# Mutating a nanobody against the protease Prp

A tyrosine on a helix, near acidic side chains and a strand edge, marked the site on the target, the ribosomal processing cysteine protease Prp from Lactobacillaceae.

Target: MIKAIFFQDQNSNFSSFSITGHAESGPYGQDIVCAAVSGLSITIINGLKDIANDNPQVIIDEDNGGLMKVDKLSSQHDTQILLETFYNGIADMAESYPKNLTLKLKTQ

Starting nanobody: QVQLQESGGGLVQPGGSLRLSCAASGTDIDKNLMGWYRQAPGKERELVASIASNGYANYAESVEGRFTISRDNVKNTLYLQMNSLKPEDTAMYYCRDYRSSSWGQGTQVTVSS

Folding the sequences together gives this model.
């Protein structure tokens, strides 16, 4: 089970996100969902750095099924557009693969 | 120019129900991440429920199972159905388009015996 959690600050801007379980072996469809989530995550992190000129804090721990945590997202427009795009992509996957991926949105 | 107008708040007894409405103009709510937020006196604003463009909904743990977010794309209106209301649900409620840069005036919900 892949778990994606996004956090908003007091102005509803995305401030961080975490993904766990993307390195787990699992039932049919798990590998496809893991690959899609990992590819999208890497693409978004690179876009934050290279296109939006943001400087997120990235923590990756591959133990215990995997952890990716991205903190210190800025409120700038280009960052927030990328994060909305990312959130929508994860939401589409969670709707299509509810047994493999859950998505939560919380206030920090 | 985006305008969001909340309505449907009021005074209700514990266990009662309310339905909040958010009429939108200048934006198309079916293409945006939309949310309901609340702020009680002396507390920070919190997300209560959200709905993604594909209809994927999220809820705060404190309201899960009691509140339902929905939208009517023809009327361009976002809704929050609030059931089994508790005194701790007392707050000013706001709707928001994620891309919006400002908060509206909100609608007051008061749950008191």
């Amino acid at each position: 089970m892949i778990k994606a959690i996004f956090f908003q600050d007091q102005n509803s801007n995305f401030s961080s996100f975490s993904i766990t379980g993307h390195a787990e072996s699992g039932p049919y469809g798990q590998d496809i969902v893991c690959a899609a989530v990992s590819g999208l995550s890497i693409t978004i992190i690179n876009g934050l750095k290279d296109i939006a000129n943001d400087n997120p804090q990235v923590i990756i721990d591959e133990d215990n099924g995997g952890l990716m945590k991205v903190d210190k997202l800025s409120s700038q427009h280009d960052t927030q557009i990328l994060l909305e795009t990312f959130y929508n992509g994860i939401a589409d996957m969670a709707e299509s693969y509810p047994k493999n991926l859950t998505l939560k949105l919380k206030t920090q | 120019q985006v305008q969001l107008q909340e309505s449907g708040g009021g005074l209700v007894q514990p266990g009662g129900s309310l339905r909040l409405s958010c009429a939108a103009s200048g934006t198309d709510i079916d293409k945006n991440l939309m949310g309901w937020y609340r702020q009680a006196p002396g507390k920070e604003r919190e997300l209560v429920a959200s709905i993604a463009s594909n209809g994927y909904a999220n809820y705060a743990e404190s309201v899960e199972g009691r509140f339902t977010i929905s939208r009517d794309n023809v009327k361009n209106t976002l809704y929050l159905q609030m059931n089994s209301l508790k005194p701790e649900d007392t707050a000013m409620y706001y709707c928001r388009d994620y891309r919006s840069s400002s908060w509206g005036q909100g609608t007051q919900v008061t749950v008191s015996s």

All structures and binding outcomes here were computed, and none was tested experimentally. Numbering runs sequentially along each chain, not by an antibody scheme. Target residues are labelled Prp, as in that tyrosine, Prp Y87; the rest are the nanobody's. Each round mutated the best design so far, the parent, which changed only where stated.

## Round 1

L33->M changed a CDR1 leucine resting on Prp Y87. Y56->R replaced a CDR2 tyrosine that lay across Prp A91, A94, E95 and L103 and hydrogen-bonded to the last one's backbone. Predicted binding was far weaker, with no reliable pose. Arginine may have suited that largely nonpolar patch poorly, though neither mutation was tested alone.

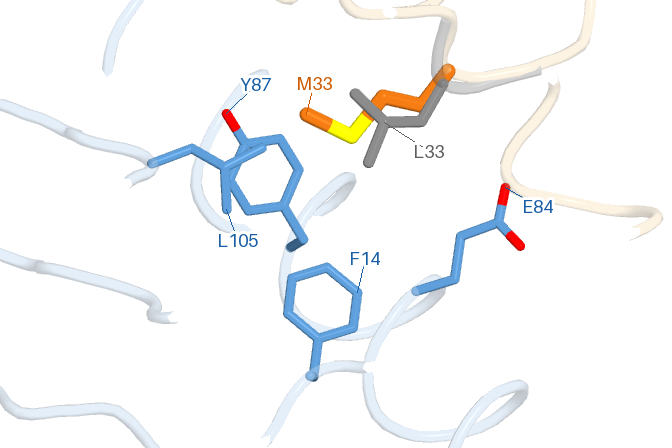
L33->M overlaid on the parent's pose near Prp F14 and Y87, with the old side chain gray, the new one orange and target residues blue. Throughout, dashed lines are the polar contacts of just the one model drawn; some don't hold up in repeat predictions, and the text doesn't count them.

## Round 2

Y59->H altered a residue grazing Prp K104, and R99->K altered CDR3's salt bridge to Prp E84. The pair greatly weakened predicted binding and left the placement uncertain. Lysine kept the charge, so the cause was unclear.

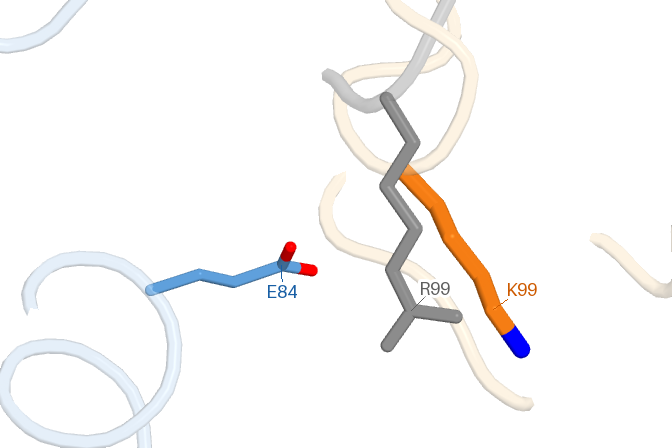
R99->K beside Prp E84, overlaid on the parent's pose.

## Round 3

S50->W enlarged a serine that skimmed Prp Y87 and L105. N58->Y replaced an asparagine hydrogen-bonded to Prp Y87 and the backbone of Prp L103 and L105. Predicted binding became far weaker. No dependable complex emerged, perhaps because the rings lacked room against the strand.

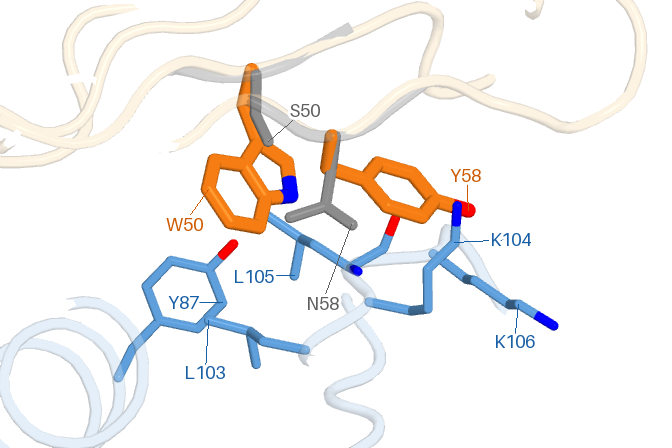
N58->Y and S50->W on the parent's pose, near Prp Y87 and L105.

## Round 4

Y59->L replaced the tyrosine grazing Prp K104, while R96->T shortened an arginine hydrogen-bonded to Prp S12 and the Prp N11 backbone. Predicted binding was stronger, and this became the parent. L59 had no steady contact and T96 only brushed Prp S12. The benefit may have been indirect, since L33 gained Prp F14 and framework Y37 engaged Prp D9 and Q10.

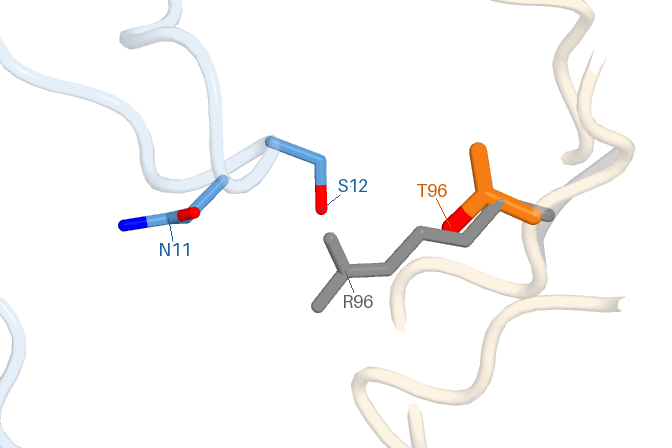
R96->T beside Prp N11 and S12.

## Round 5

N32->H and R99->S both faced Prp E84, which N32 grazed and R99 held in a salt bridge. Predicted binding was essentially unchanged. H32 made no lasting contact, while S99 hydrogen-bonded to the glutamate, possibly offsetting the lost bridge.

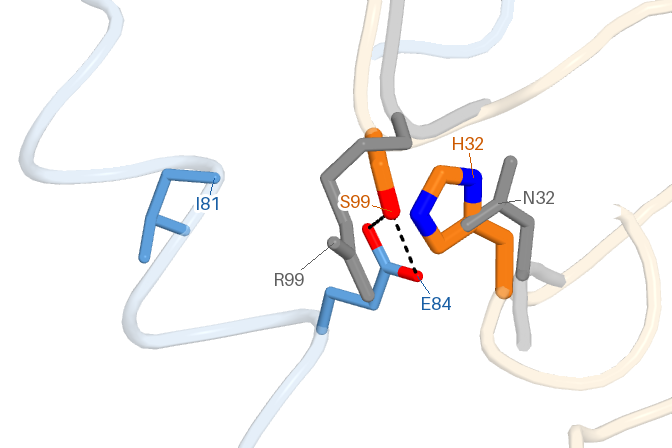
R99->S and N32->H near Prp I81 and E84.

## Round 6

N54->K replaced an amide hydrogen-bonded to Prp D92 and the Prp A91 backbone; N58->L replaced one bonded to the Prp L105 backbone. The result was much weaker predicted binding, without a trustworthy pose. Leucine's side chain cannot hydrogen-bond to a strand edge, which may have contributed.

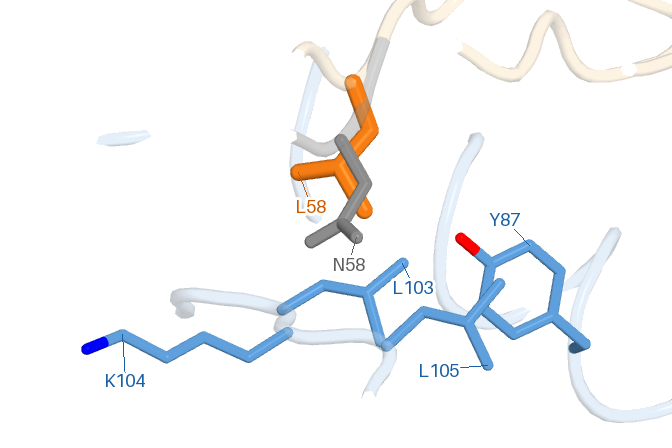
N58->L near Prp Y87, K104 and L105.

## Round 7

L33->H changed the leucine against Prp F14 and Y87, and Y98->N removed a ring spanning Prp S12, F14, Q80 and E84. Predicted binding weakened. H33 kept only Prp Y87, N98 hydrogen-bonded to Prp S12 and E84, and R99 lost its salt bridge. The new polar contacts apparently did not repay these losses.

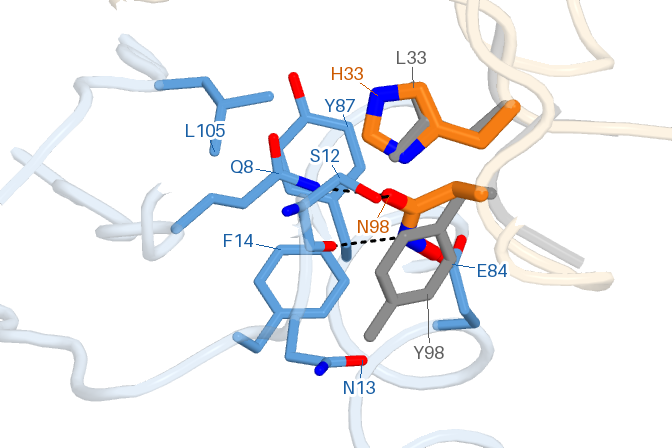
Y98->N and L33->H among Prp S12, F14, E84 and Y87.

## Round 8

T96->G removed a side chain brushing Prp S12, and Y98->G removed the ring lying between Prp S12 and E84. Predicted binding hardly moved. The glycines touched little, but new contacts elsewhere, including L33 with Prp L105 and S53 with Prp N88, may have compensated.

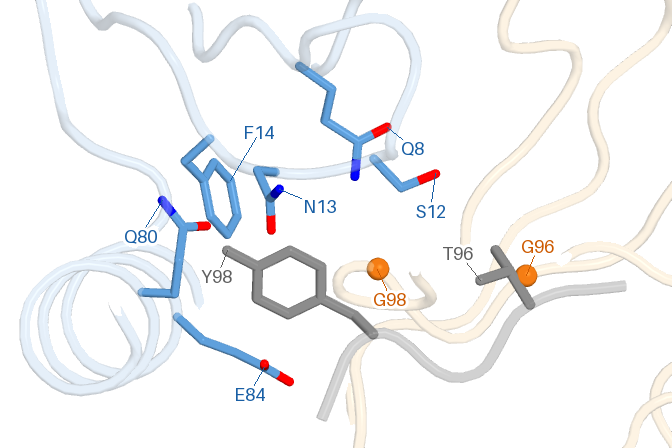
Y98->G and T96->G near Prp S12, F14 and E84.

## Round 9

T96->R restored arginine where threonine brushed Prp S12, and Y98->Q replaced the tyrosine hydrogen-bonded to Prp Q80. Stronger predicted binding made this the parent. R96 hydrogen-bonded to Prp S12, while Q98 bonded to Prp Q8 and the Prp S12 backbone and still lay against Prp F14 and E84. Glutamine seemed able to satisfy polar partners while retaining useful packing.

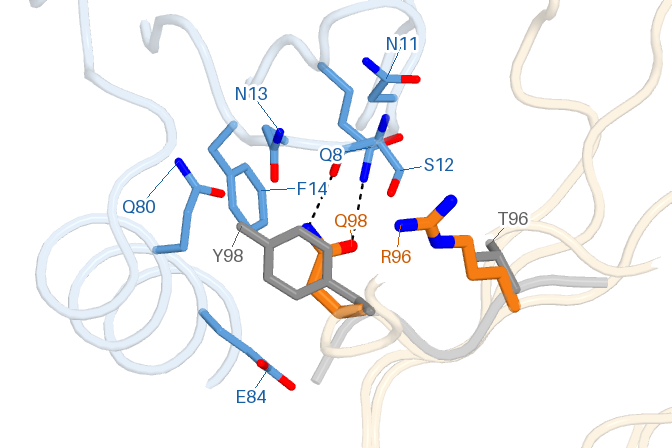
Y98->Q and T96->R among Prp Q8, S12, F14 and E84.

## Round 10

L33->Y enlarged the leucine touching Prp Y87 and L105, and Q98->D replaced the glutamine reaching Prp Q8, S12, F14 and E84. Predicted binding was far weaker, and the pose was unresolved. Crowding at position 33 or repulsion between D98 and Prp E84 could have been responsible.

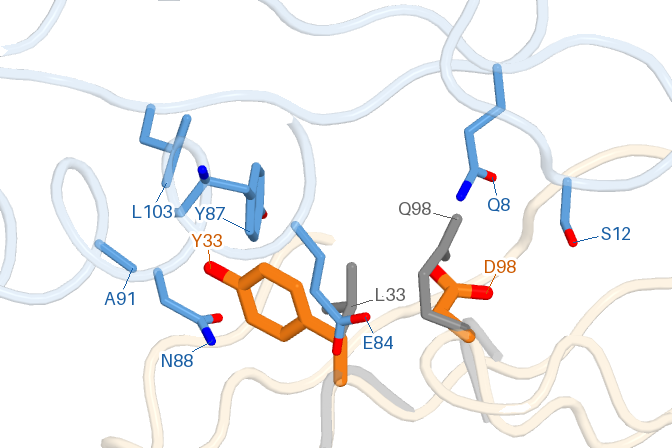
L33->Y and Q98->D on the parent's pose, near Prp Q8, E84 and Y87.

## Round 11

N54->F and N58->Y put rings in place of amides bonded to Prp A91 and D92 and to Prp L103 and L105, respectively. Much weaker predicted binding followed, with no credible placement. As in round 3, bulk at position 58 was a suspect.

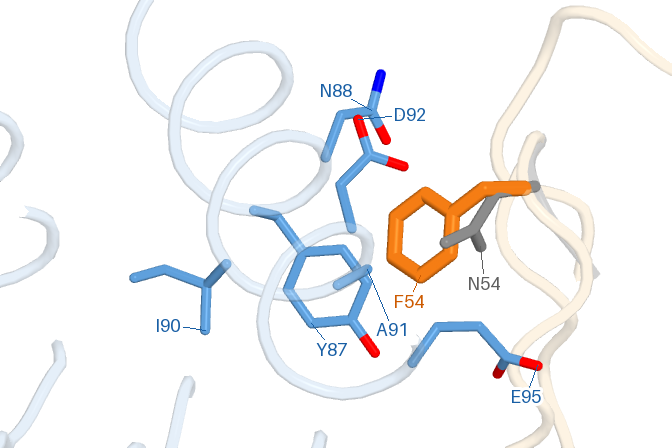
N54->F on the parent's pose, beside Prp A91 and D92.

## Round 12

S53->T changed a serine skimming Prp N88, and Q98->N shortened the amide bonded to Prp Q8 and S12. Predicted binding came out weaker. T53 remained peripheral, while N98 bonded to Prp Q8 and E84 but lost Prp S12 and F14, suggesting that glutamine's reach mattered.

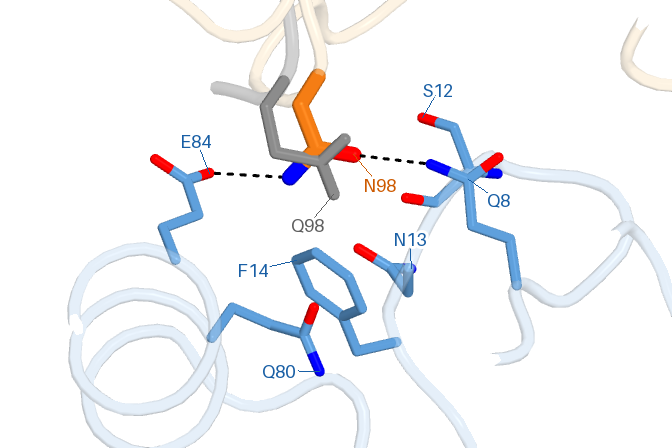
Q98->N near Prp Q8, S12, F14 and E84.

## Round 13

L33->I reshaped the side chain on Prp Y87 and L105, and Y56->F removed the hydroxyl from the tyrosine bonded to the Prp L103 backbone. Predicted binding stayed level. I33 met Prp F14, E84, Y87 and N88, and F56 covered its patch without the hydrogen bond. Similarly sized nonpolar groups appeared sufficient.

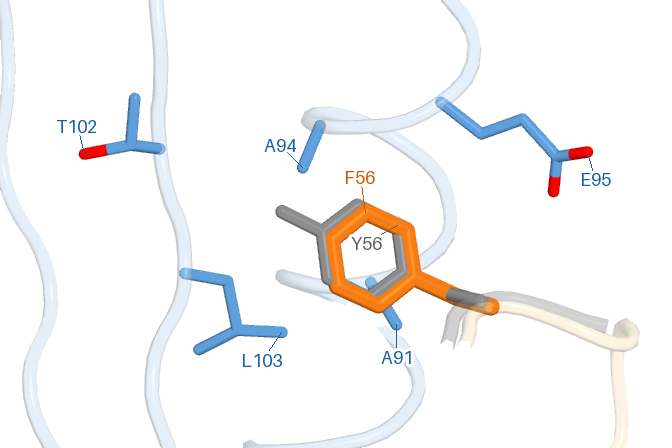
Y56->F against Prp A91, A94, E95 and L103.

## Round 14

S50->A trimmed the serine near Prp Y87 and L105, and N58->S shortened the asparagine bonded to the backbone of Prp L103 and L105. Predicted binding grew stronger, and both were carried forward. A50 made only faint contact, S58 kept the Prp L105 bond, and L33 and Y37 gained packing. Smaller residues may have let the surfaces settle together.

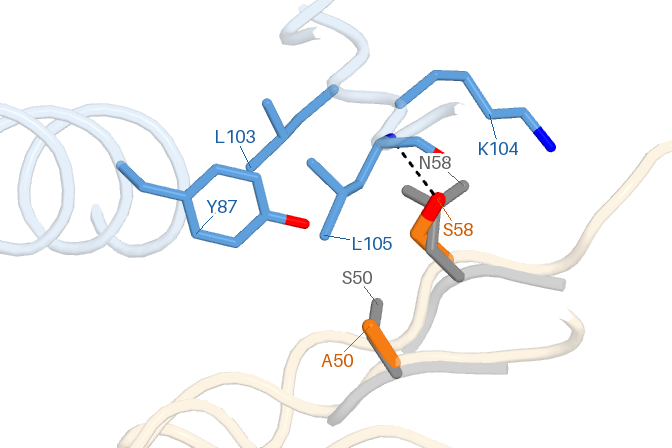
N58->S and S50->A beside Prp Y87, L103 and L105.

## Round 15

A52->I enlarged an alanine resting on Prp Y87, and Y56->F again changed the ring over Prp A91 and L103. Predicted binding was far weaker. The nanobody shifted, putting I52 on Prp A36 and F56 on Prp L40 and T43. Since F56 had been tolerated in round 13, crowding by isoleucine was the likelier cause.

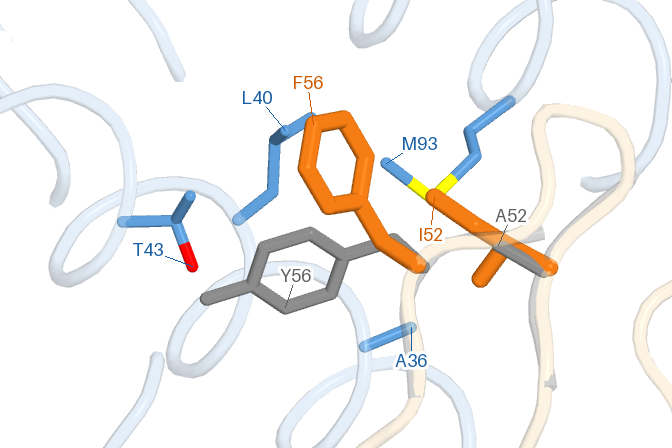
Y56->F and A52->I near Prp A36, L40 and T43, with the parent overlaid on the new pose.

## Round 16

L59->F changed a residue whose backbone bonded to Prp K104, and R96->Y replaced the arginine bonded to the Prp S12 backbone. This weakened predicted binding. F59 kept its bond, whereas Y96 merely leaned on Prp S12, so the lost polar contact may have mattered.

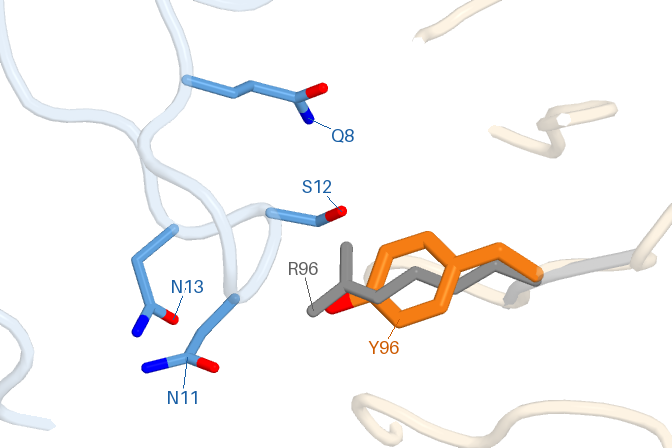
R96->Y near Prp Q8, N11 and S12.

## Round 17

S58->N and Q98->Y restored starting residues where serine bonded to Prp L105 and glutamine to Prp Q8 and S12. Predicted binding turned much weaker. N58 added a bond to Prp Y87, but L59 and E64 lost their holds on Prp K104, and Y98 engaged only Prp Q8. Both the strand and loop contacts seemed to have suffered.

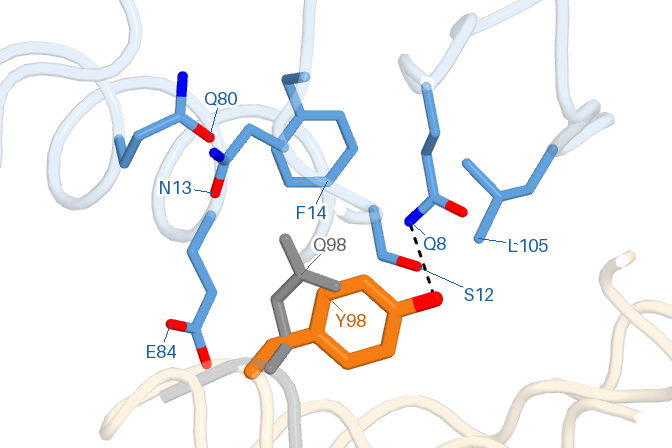
Q98->Y among Prp Q8, S12, F14 and E84.

## Round 18

N54->R replaced the amide bonded to Prp A91 and D92, and S101->Y enlarged a serine grazing Prp N13. Little changed in predicted binding. R54 formed a salt bridge with Prp D92, and Y101 reached Prp H77 and Q80, gains perhaps balanced by the loss of Prp A91.

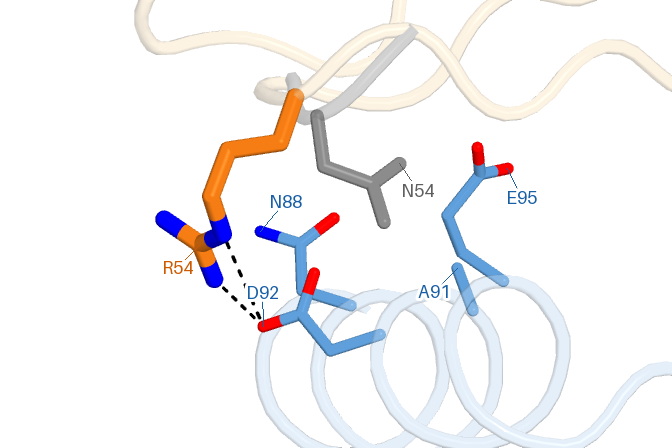
N54->R beside Prp A91, D92 and E95.

## Round 19

L33->F enlarged the leucine nestled among Prp F14, E84 and Y87, and Y56->E replaced the ring over Prp A91, A94, E95 and L103. Predicted binding was far weaker, leaving no convincing pose. Phenylalanine may have been too large, or glutamate repelled by Prp E95.

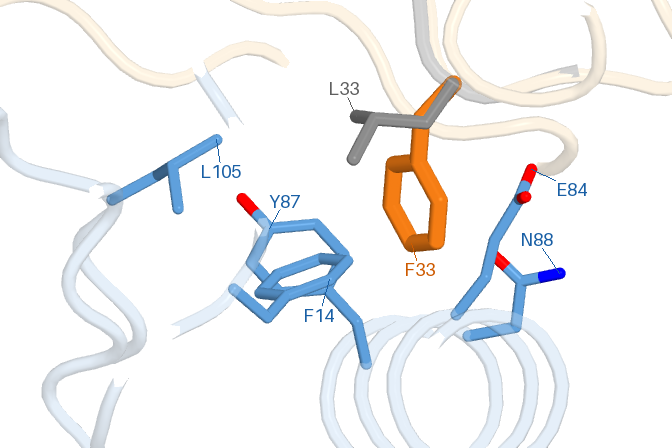
L33->F on the parent's pose, near Prp F14, E84 and Y87.

## What Prp wants from a binder

The best design came from round 14 and carried S50->A, N58->S, Y59->L and Y98->Q. Its modelled interface was confident, and its predicted binding was far stronger than the start's.

Final nanobody: QVQLQESGGGLVQPGGSLRLSCAASGTDIDKNLMGWYRQAPGKERELVAAIASNGYASLAESVEGRFTISRDNVKNTLYLQMNSLKPEDTAMYYCRDQRSSSWGQGTQVTVSS

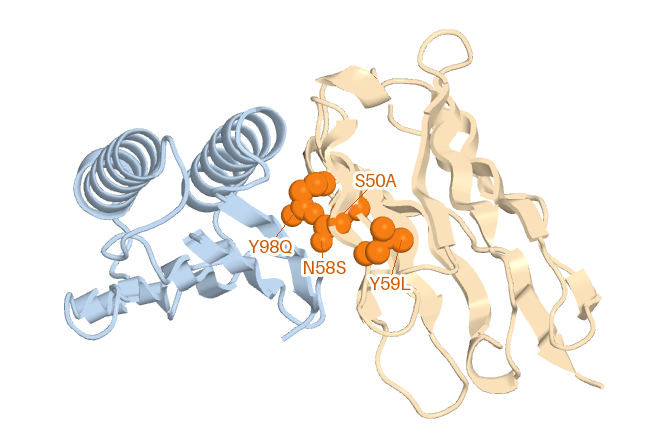
The final complex, with Prp pale blue, the nanobody pale orange and side chains differing from the start as orange spheres.

Because mutations came in pairs, preferences at single positions remain inferences. Against the helix, the predictions favored leucine or isoleucine at 33 and a small residue at 52 around Prp Y87, with an aromatic ring at 56 over Prp A91 and A94. Polar partners at 54 and 99 served Prp D92 and E84.

Along the strand, they favored small residues at 50 and 58, with S58 bonding to the Prp L105 backbone, L47 packing alongside, and E64 and the L59 backbone holding Prp K104. Around Prp Q8 and S12, they favored hydrogen bonds from Y37, R96 and Q98.

The predictions argued against rings at 33, added bulk at 50, 52 or 58, charge at 56, and aspartate or asparagine at 98.